Antibody mutations against a Desulfuribacillus spore coat protein

The target is a spore coat protein from Desulfuribacillus: MSNMSPMKQMTLSEKDLMYINDELNTELLMVKRYHEAAQQVTDQELQHAFRQACDMHQRHYQTILSHLQGMSQGQMQ

The starting antibody Fv, numbered sequentially along each chain: VH: QVQLVQSGAEVKKPGSSVKVSCKASGYNFILHNIHWVRQAPGQGLEWIGYISIAFDFAEYNQNFKDKATITADESTNTAYMELSSLRSEDTAFYFCARSFDVIDYWGQGTTVTVSS VL: DIQLTQSPSSLSASVGDRVTMSCKSSQSLYNTYEGKNDLAWYQQKPGKAPKLLIYWASTLQSGVPSRFSGSGSGTDFTLTISSLQPEDIATYYCHQYWDLSTFGGGTKLEIK

Here is the predicted structure of the unmutated complex.
């Protein structure tokens, strides 16, 4: 799993946007897969592990998105 | 300023349903989850469930899986909790609250009273 | 299901006293992704919504007086008020967010 550094007032290249979009899609897929897995298993330790992974990927997705909103506001300035 | 503003008090008859709303403002709605928590008169806090708004799924306390339905509408920044088949023991204050990892802001609460 | 047991259920103390209360979890709340314990403390006054005091077991929420502190790890956690003030009359709840969510039964704090 990777995180993009928060870079205020940076402009993004098209290549940067491609990597960010790929990472967001990866996080989205992992969220969906871990959520589905947690719903399917009955072993409580495994269910917990899948929920924790799901939560972690959700937070990563949301963190990346929050940084993009900060960079977009800076670009508009 | 983060705000969660809930709909007004409800008085309901047993067997009916109620839908409580929670309108969020002061932050980007999809960056946080919305939880629902109830508190019967003189009792402690009981977690009902949450909705992941960004990913459009909800998780529930097992005691509420057949009682509560949590939804959200991104176009109005509003979360909802519907309780079905109301009974007198569902009489309580109902709070919405937001979290990224920990619940950090709460709505003002909505009283739901179930009586014949 | 993770269960949180708070003790004592009620507590009476004088202004200026050091007050401690306990929260015990049925399972470890240590989050390996964060390297922290997923345990929070809330203060609730009658007729009001709860207010976050402490998260990650020991991190003080912004705007909360420094007389409040949290400690513990794994399964055993403590909330401490170093010098009780009249406005601290409330019920205090611990809350785990390690797996879904659970609140403890609460500790009601009264002033003698």
């Amino acid at each position: 799993m990777s995180n993009m550094s928060p870079m205020k007032q940076m402009t993004l290249s098209e290549k940067d946007l491609m990597y960010i979009n790929d990472e967001l899609n990866t996080e989205l897929l992992m969220v969906k897969r871990y959520h589905e897995a947690a719903q399917q298993v009955t072993d409580q330790e495994l269910q917990h592990a899948f929920r924790q992974a799901c939560d972690m990927h959700q937070r990563h997705y949301q963190t990346i998105l929050s940084h993009l909103q900060g960079m977009s506001q800076g670009q508009m300035q | 300023q983060v705000q969660l503003v809930q709909s007004g008090a409800e008085v309901k008859k047993p067997g009916s349903s109620v839908k409580v709303s929670c309108k969020a403002s002061g932050y980007n709605f999809i960056l946080h989850n919305i939880h629902w928590v109830r508190q019967a008169p003189g009792q402690g806090l009981e977690w009902i469930g949450y909705i992941s708004i960004a990913f459009d799924f909800a998780e529930y306390n097992q005691n509420f899986k057949d009682k509560a339905t949590i939804t959200a509408d991104e176009s109005t920044n509003t979360a909802y909790m519907e309780l079905s088949s109301l009974r007198s023991e569902d009489t309580a204050f109902y709070f919405c609250a937001r979290s990224f990892d920990v619940i950090d802001y709460w709505g003002q609460g909505t009283t739901v009273t179930v009586s014949s | 299901d993770i269960q949180l047991t708070q003790s004592p259920s009620s507590l009476s103390a004088s202004v200026g006293d050091r007050v401690t209360m306990s929260c015990k979890s049925s399972q470890s709340l240590y989050n390996t992704y964060e390297g922290k314990n997923d345990l929070a403390w809330y203060q609730q006054k009658p007729g009001k919504a709860p207010k976050l005091l402490i998260y990650w077991a020991s991190t003080l929420q912004s705007g909360v007086p420094s007389r409040f502190s949290g400690s513990g790890s794994g399964t055993d956690f403590t909330l401490t008020i170093s010098s009780l003030q009249p406005e601290d009359i409330a019920t205090y709840y611990c809350h785990q967010y390690w797996d879904l969510s659970t609140f403890g039964g609460g500790t009601k704090l009264e002033i003698k």

All structures and effects on binding here are a prediction model's plausible estimates, and none has been measured.

Q: What does heavy F100→R + light E34→R do to the starting design?

A: The pair is predicted to weaken binding, so the start remains the baseline. Heavy F100 lies against target R59 and Q62, whereas arginine keeps only Q62. Light 34 trades a salt bridge with target R59 for a positive charge beside it. Repulsion probably contributes, even though heavy D101 picks up a bridge to that arginine.

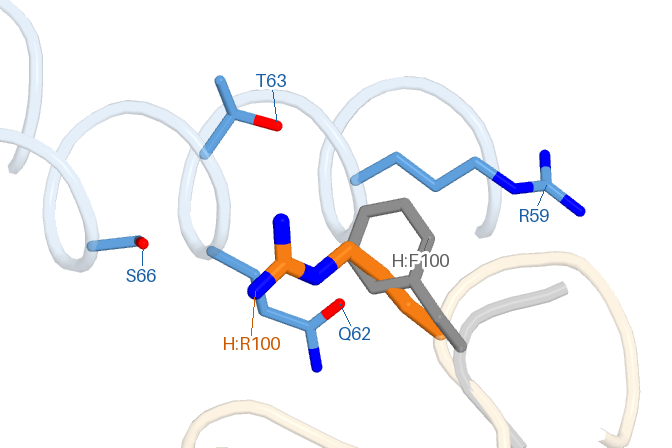
Heavy F100→R, with the old side chain in gray, the new one in orange and target R59, Q62, T63 and S66 in blue. These views use one predicted model apiece and draw its polar contacts as dashes; the text counts only contacts that most of the models share.

Q: How does heavy L31→S + heavy S52→H + heavy D101→E fare?

A: The modelled interface deteriorates sharply, and the step is dropped. In the baseline, heavy L31 covers target Q62, L65 and S66, heavy S52 hydrogen-bonds to target Q58, and heavy D101 grazes target R59. The mutant cannot be placed reliably, so its contacts offer no explanation.

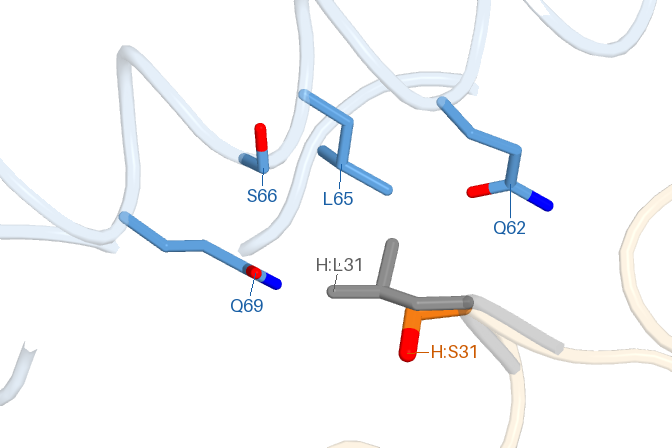
Heavy L31→S beside target Q62, L65, S66 and Q69.

Q: What comes of heavy S52→F + light E34→D?

A: This step is predicted to strengthen binding, and both mutations enter the baseline. Where serine offered a hydrogen bond to target Q58, phenylalanine nestles among target L28, V31, Q58, Y61 and Q62, taking over several contacts from heavy F55. Heavy N33 gains hydrogen bonds to target Q58 and Q62, and heavy Y50 to target D55. The shorter light D34 loses the salt bridge to target R59. Covering a largely nonpolar patch with a ring plausibly outweighs that loss.

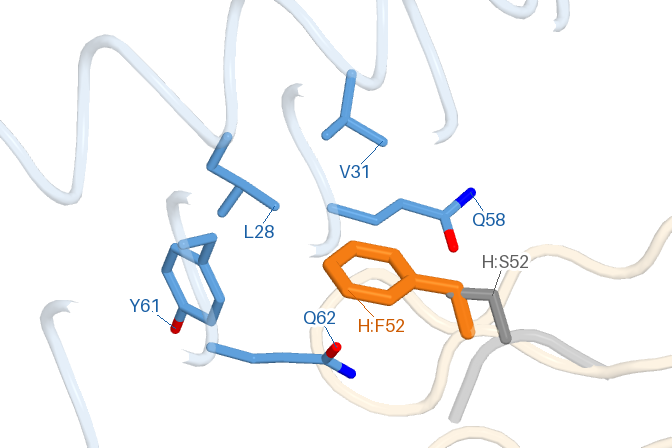
Heavy S52→F among target L28, V31, Q58, Y61 and Q62.

Q: What about light W98→Y?

A: Predicted binding is essentially unchanged, and the baseline keeps tryptophan. Both rings rest on target H48. Tyrosine also hydrogen-bonds to it and reaches target Q52, but these additions bring no clear benefit.

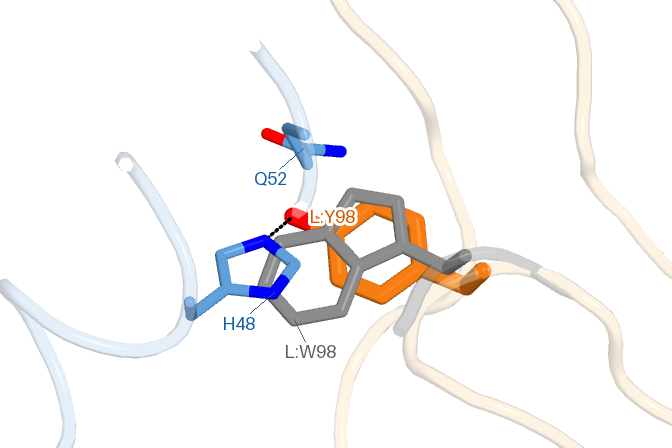
Light W98→Y with target H48 and Q52.

Q: What is the effect of heavy F55→M?

A: The modelled interface improves, and methionine is carried forward. Phenylalanine at this stage leans on target K32, while methionine touches both K32 and L28. A flexible nonpolar chain may fit more easily beside the ring now at heavy 52.

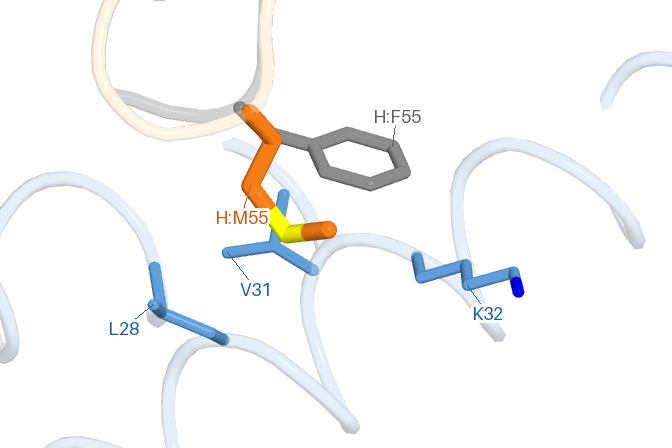
Heavy F55→M near target L28, V31 and K32.

Q: What happens with heavy L31→G + heavy Y50→V?

A: It is expected to hurt badly and is set aside. Glycine removes the side chain that covers target Q62, L65 and S66, and valine cannot make tyrosine's hydrogen bond to target Q58. Either loss could matter, but no dependable model of the complex emerges.

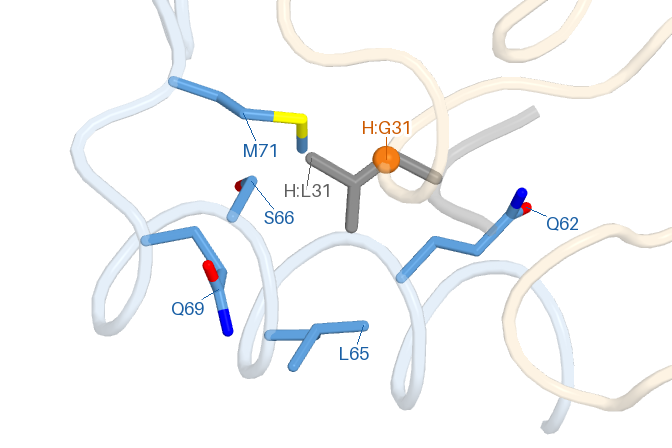
Heavy L31→G alongside target Q62, L65, S66 and Q69.

Q: How does the reversal heavy F52→S turn out?

A: The antibody is predicted to bind far more weakly, so phenylalanine stays. Serine regains its hydrogen bond to target Q58 but gives up the ring's broad packing. Heavy M55 shifts from target K32 toward Q58 and Y61, while heavy I30 and Y50 lose their hydrogen bonds to target Q62 and Q58, respectively. This lone mutation suggests that the ring both fills the patch and steadies its neighbours.

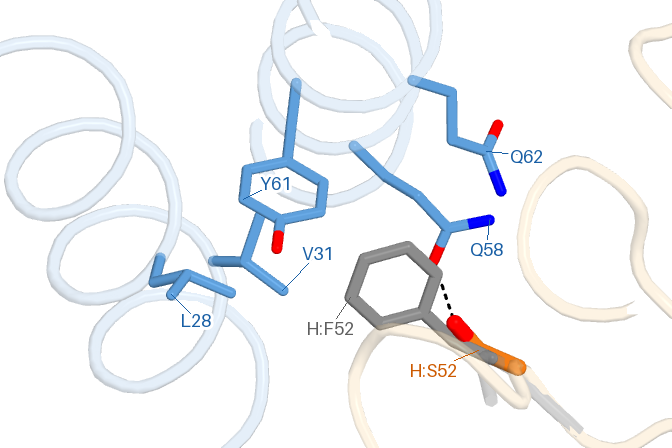
Heavy F52→S facing target L28, V31, Q58, Y61 and Q62.

Q: And heavy Y50→L + heavy F52→Y?

A: The pair is predicted to weaken binding greatly and is not kept. Leucine cannot hydrogen-bond to target Q58 as heavy Y50 does, and tyrosine at heavy 52 adds a hydroxyl to a ring that sits against target L28, V31 and Y61. With the mutant's placement uncertain, neither explanation can be confirmed.

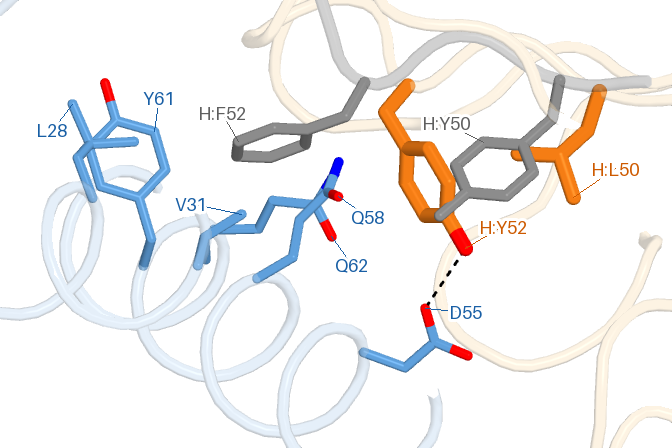
Heavy Y50→L + heavy F52→Y with target L28, V31, D55, Q58 and Y61.

Q: What does heavy F52→S + light W98→Y give?

A: The modelled interface deteriorates severely, and the baseline stands. Light Y98 adds a hydrogen bond to target H48, but heavy S52 again holds only target Q58, with the same rearrangement of its neighbours. Judging by the single mutations, the missing heavy-chain ring is the likely cause.

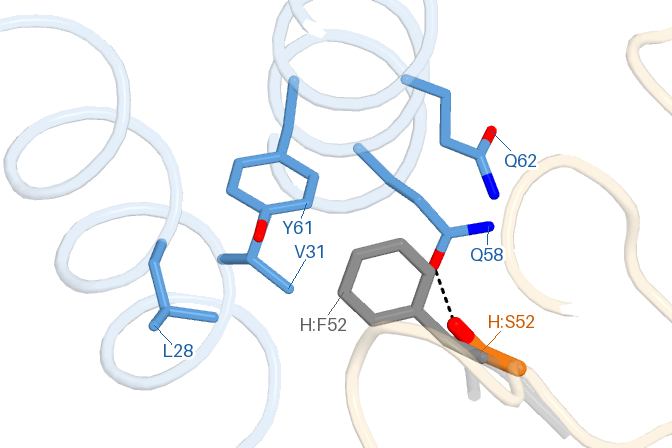
Heavy F52→S set against target L28, V31, Q58, Y61 and Q62.

Q: Where does heavy L31→T + heavy N33→Q + light W98→H lead?

A: This step is expected to hurt and is discarded. Heavy T31 keeps target L65 and bonds to target Q62 through the backbone, but loses S66. Heavy Q33 retains the hydrogen bond to target Q58 and drops the one to Q62, which also loses touch with heavy I30 and F52. Light H98 exchanges packing against target H48 for a backbone hydrogen bond with Q52. Disruption around target Q62 may be part of the cost.

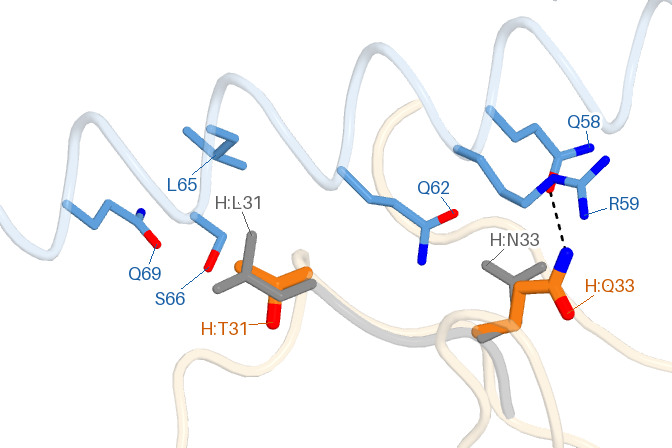
Heavy L31→T + heavy N33→Q near target Q58, Q62, L65 and S66.

Q: How about heavy L31→I + heavy F52→S + light Y33→D?

A: The variant is predicted to bind much more weakly, and nothing is retained. Heavy I31 still meets target L65 and S66, with a backbone hydrogen bond to Q62. Light Y33 lies on target M56 and hydrogen-bonds to H60, whereas aspartate only brushes M56. Heavy S52 again trades broad packing for a bond to target Q58, which alone could account for the result.

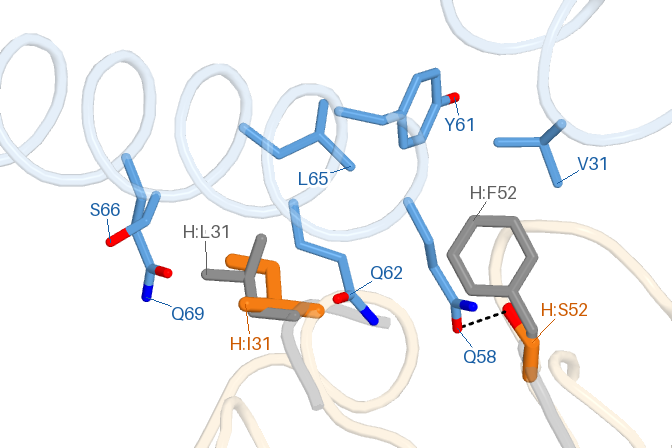
Heavy L31→I + heavy F52→S with target V31, Q58, Y61, Q62, L65 and S66.

Q: What follows from heavy F57→V + light D38→K + light W98→Y?

A: Together they are expected to help, and all three join the baseline. Heavy V57 keeps target V31 and H35 while letting go of C54. Light Y98 adds a hydrogen bond to target H48 and contact with Q52, and light 38 has no lasting target contact before or after. Since the tyrosine was neutral alone, the gain may involve the other mutations or the combination, but the contacts do not settle it.

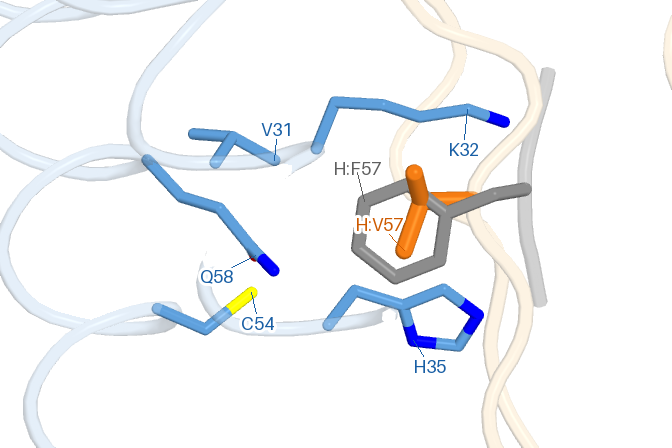
Heavy F57→V beside target V31, H35 and C54.

Q: What does heavy I30→D + heavy N33→E + heavy F52→L do?

A: It is predicted to weaken binding drastically and is rejected. No trustworthy bound arrangement is found. Acids replace heavy I30, which touches target L65, and heavy N33, which bonds to target Q58 and Q62, while heavy 52 loses its ring. Burying charge against these uncharged residues could be costly, though the cause remains open.

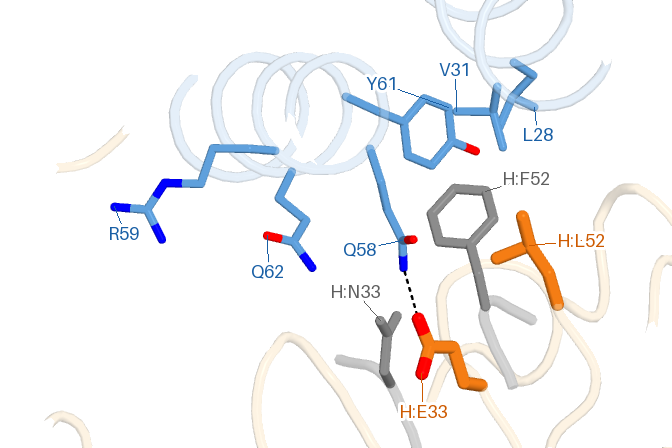
Heavy N33→E + heavy F52→L among target L28, V31, Q58, Y61 and Q62.

Q: How does heavy L31→Y + heavy N33→T + light Y98→A compare?

A: The modelled interface deteriorates greatly, leaving the baseline as it is. Heavy Y31 keeps target L65, reaches Q69 in place of S66 and makes a backbone hydrogen bond with Q62. Heavy T33 scarcely reaches target Q58 and Q62, and light A98 loses target H48 and only skims Q52. Heavy I30 also loses its contacts, and heavy Y50 its bond to target D55, so the damage may have several sources.

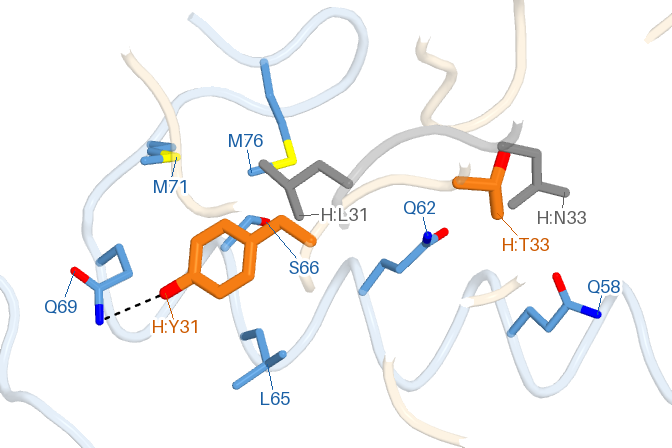
Heavy L31→Y + heavy N33→T near target Q58, Q62, L65, S66 and Q69.

Q: What does heavy Y50→L do by itself?

A: It is expected to hurt a great deal, so tyrosine remains. Heavy Y50 lies against target Q58 and hydrogen-bonds to both D55 and Q58, while leucine makes no stable contact. Heavy I30 also loses its bond to target Q62, and heavy F100 its packing against target R59, which pairs with heavy D101. This polar spot seems to need tyrosine's reach and hydroxyl.

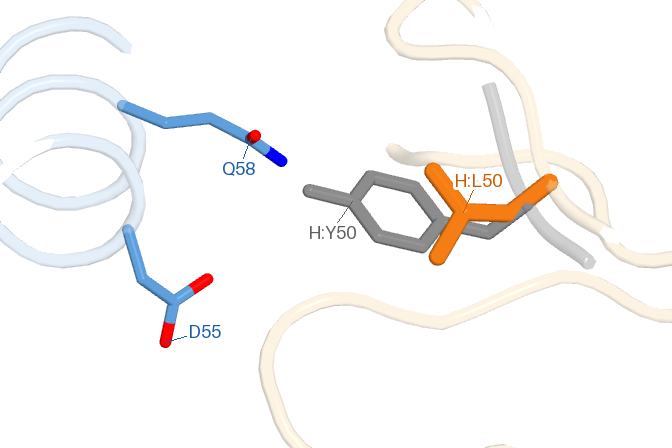
Heavy Y50→L with target D55 and Q58.

Q: Which design is best overall?

A: It carries heavy S52→F + heavy F55→M + heavy F57→V + light E34→D + light D38→K + light W98→Y, and is predicted to bind far more tightly than the start, with a confidently modelled interface.

Its sequence: VH: QVQLVQSGAEVKKPGSSVKVSCKASGYNFILHNIHWVRQAPGQGLEWIGYIFIAMDVAEYNQNFKDKATITADESTNTAYMELSSLRSEDTAFYFCARSFDVIDYWGQGTTVTVSS VL: DIQLTQSPSSLSASVGDRVTMSCKSSQSLYNTYDGKNKLAWYQQKPGKAPKLLIYWASTLQSGVPSRFSGSGSGTDFTLTISSLQPEDIATYYCHQYYDLSTFGGGTKLEIK

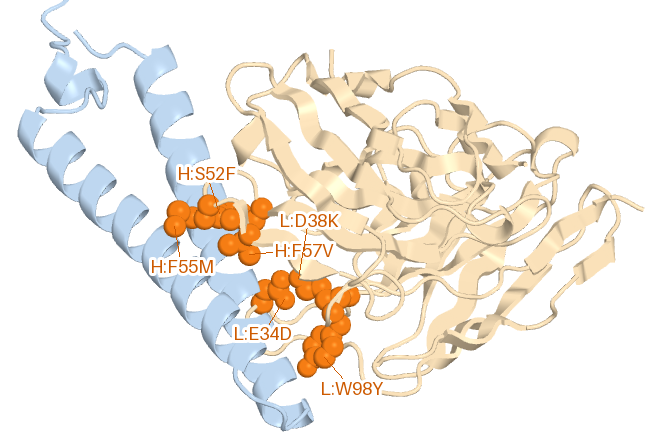
The whole final complex, with the target in pale blue, the antibody in pale orange and side chains that differ from the start as orange spheres.

Q: What does this target want from a binder?

A: The predictions favor phenylalanine at heavy 52, covering the helical patch around target L28, V31 and Y61, with a flexible methionine at heavy 55 and tyrosine at heavy 50 bonding to target D55 and Q58. Single mutations support all three choices.

With less direct evidence, they favor asparagine at heavy 33 for target Q58 and Q62, nonpolar side chains at heavy 30 and 31 over target L65, and rings at heavy 100 and light 33 against target R59 and M56, respectively. Valine suffices at heavy 57. Either tyrosine or tryptophan at light 98 suits target H48, next to the salt bridge between light D99 and target R51.

The changes to avoid most are serine at heavy 52 and an aliphatic residue at heavy 50. Positive charge beside target R59 also looks unfavorable, although a salt bridge to it appears dispensable.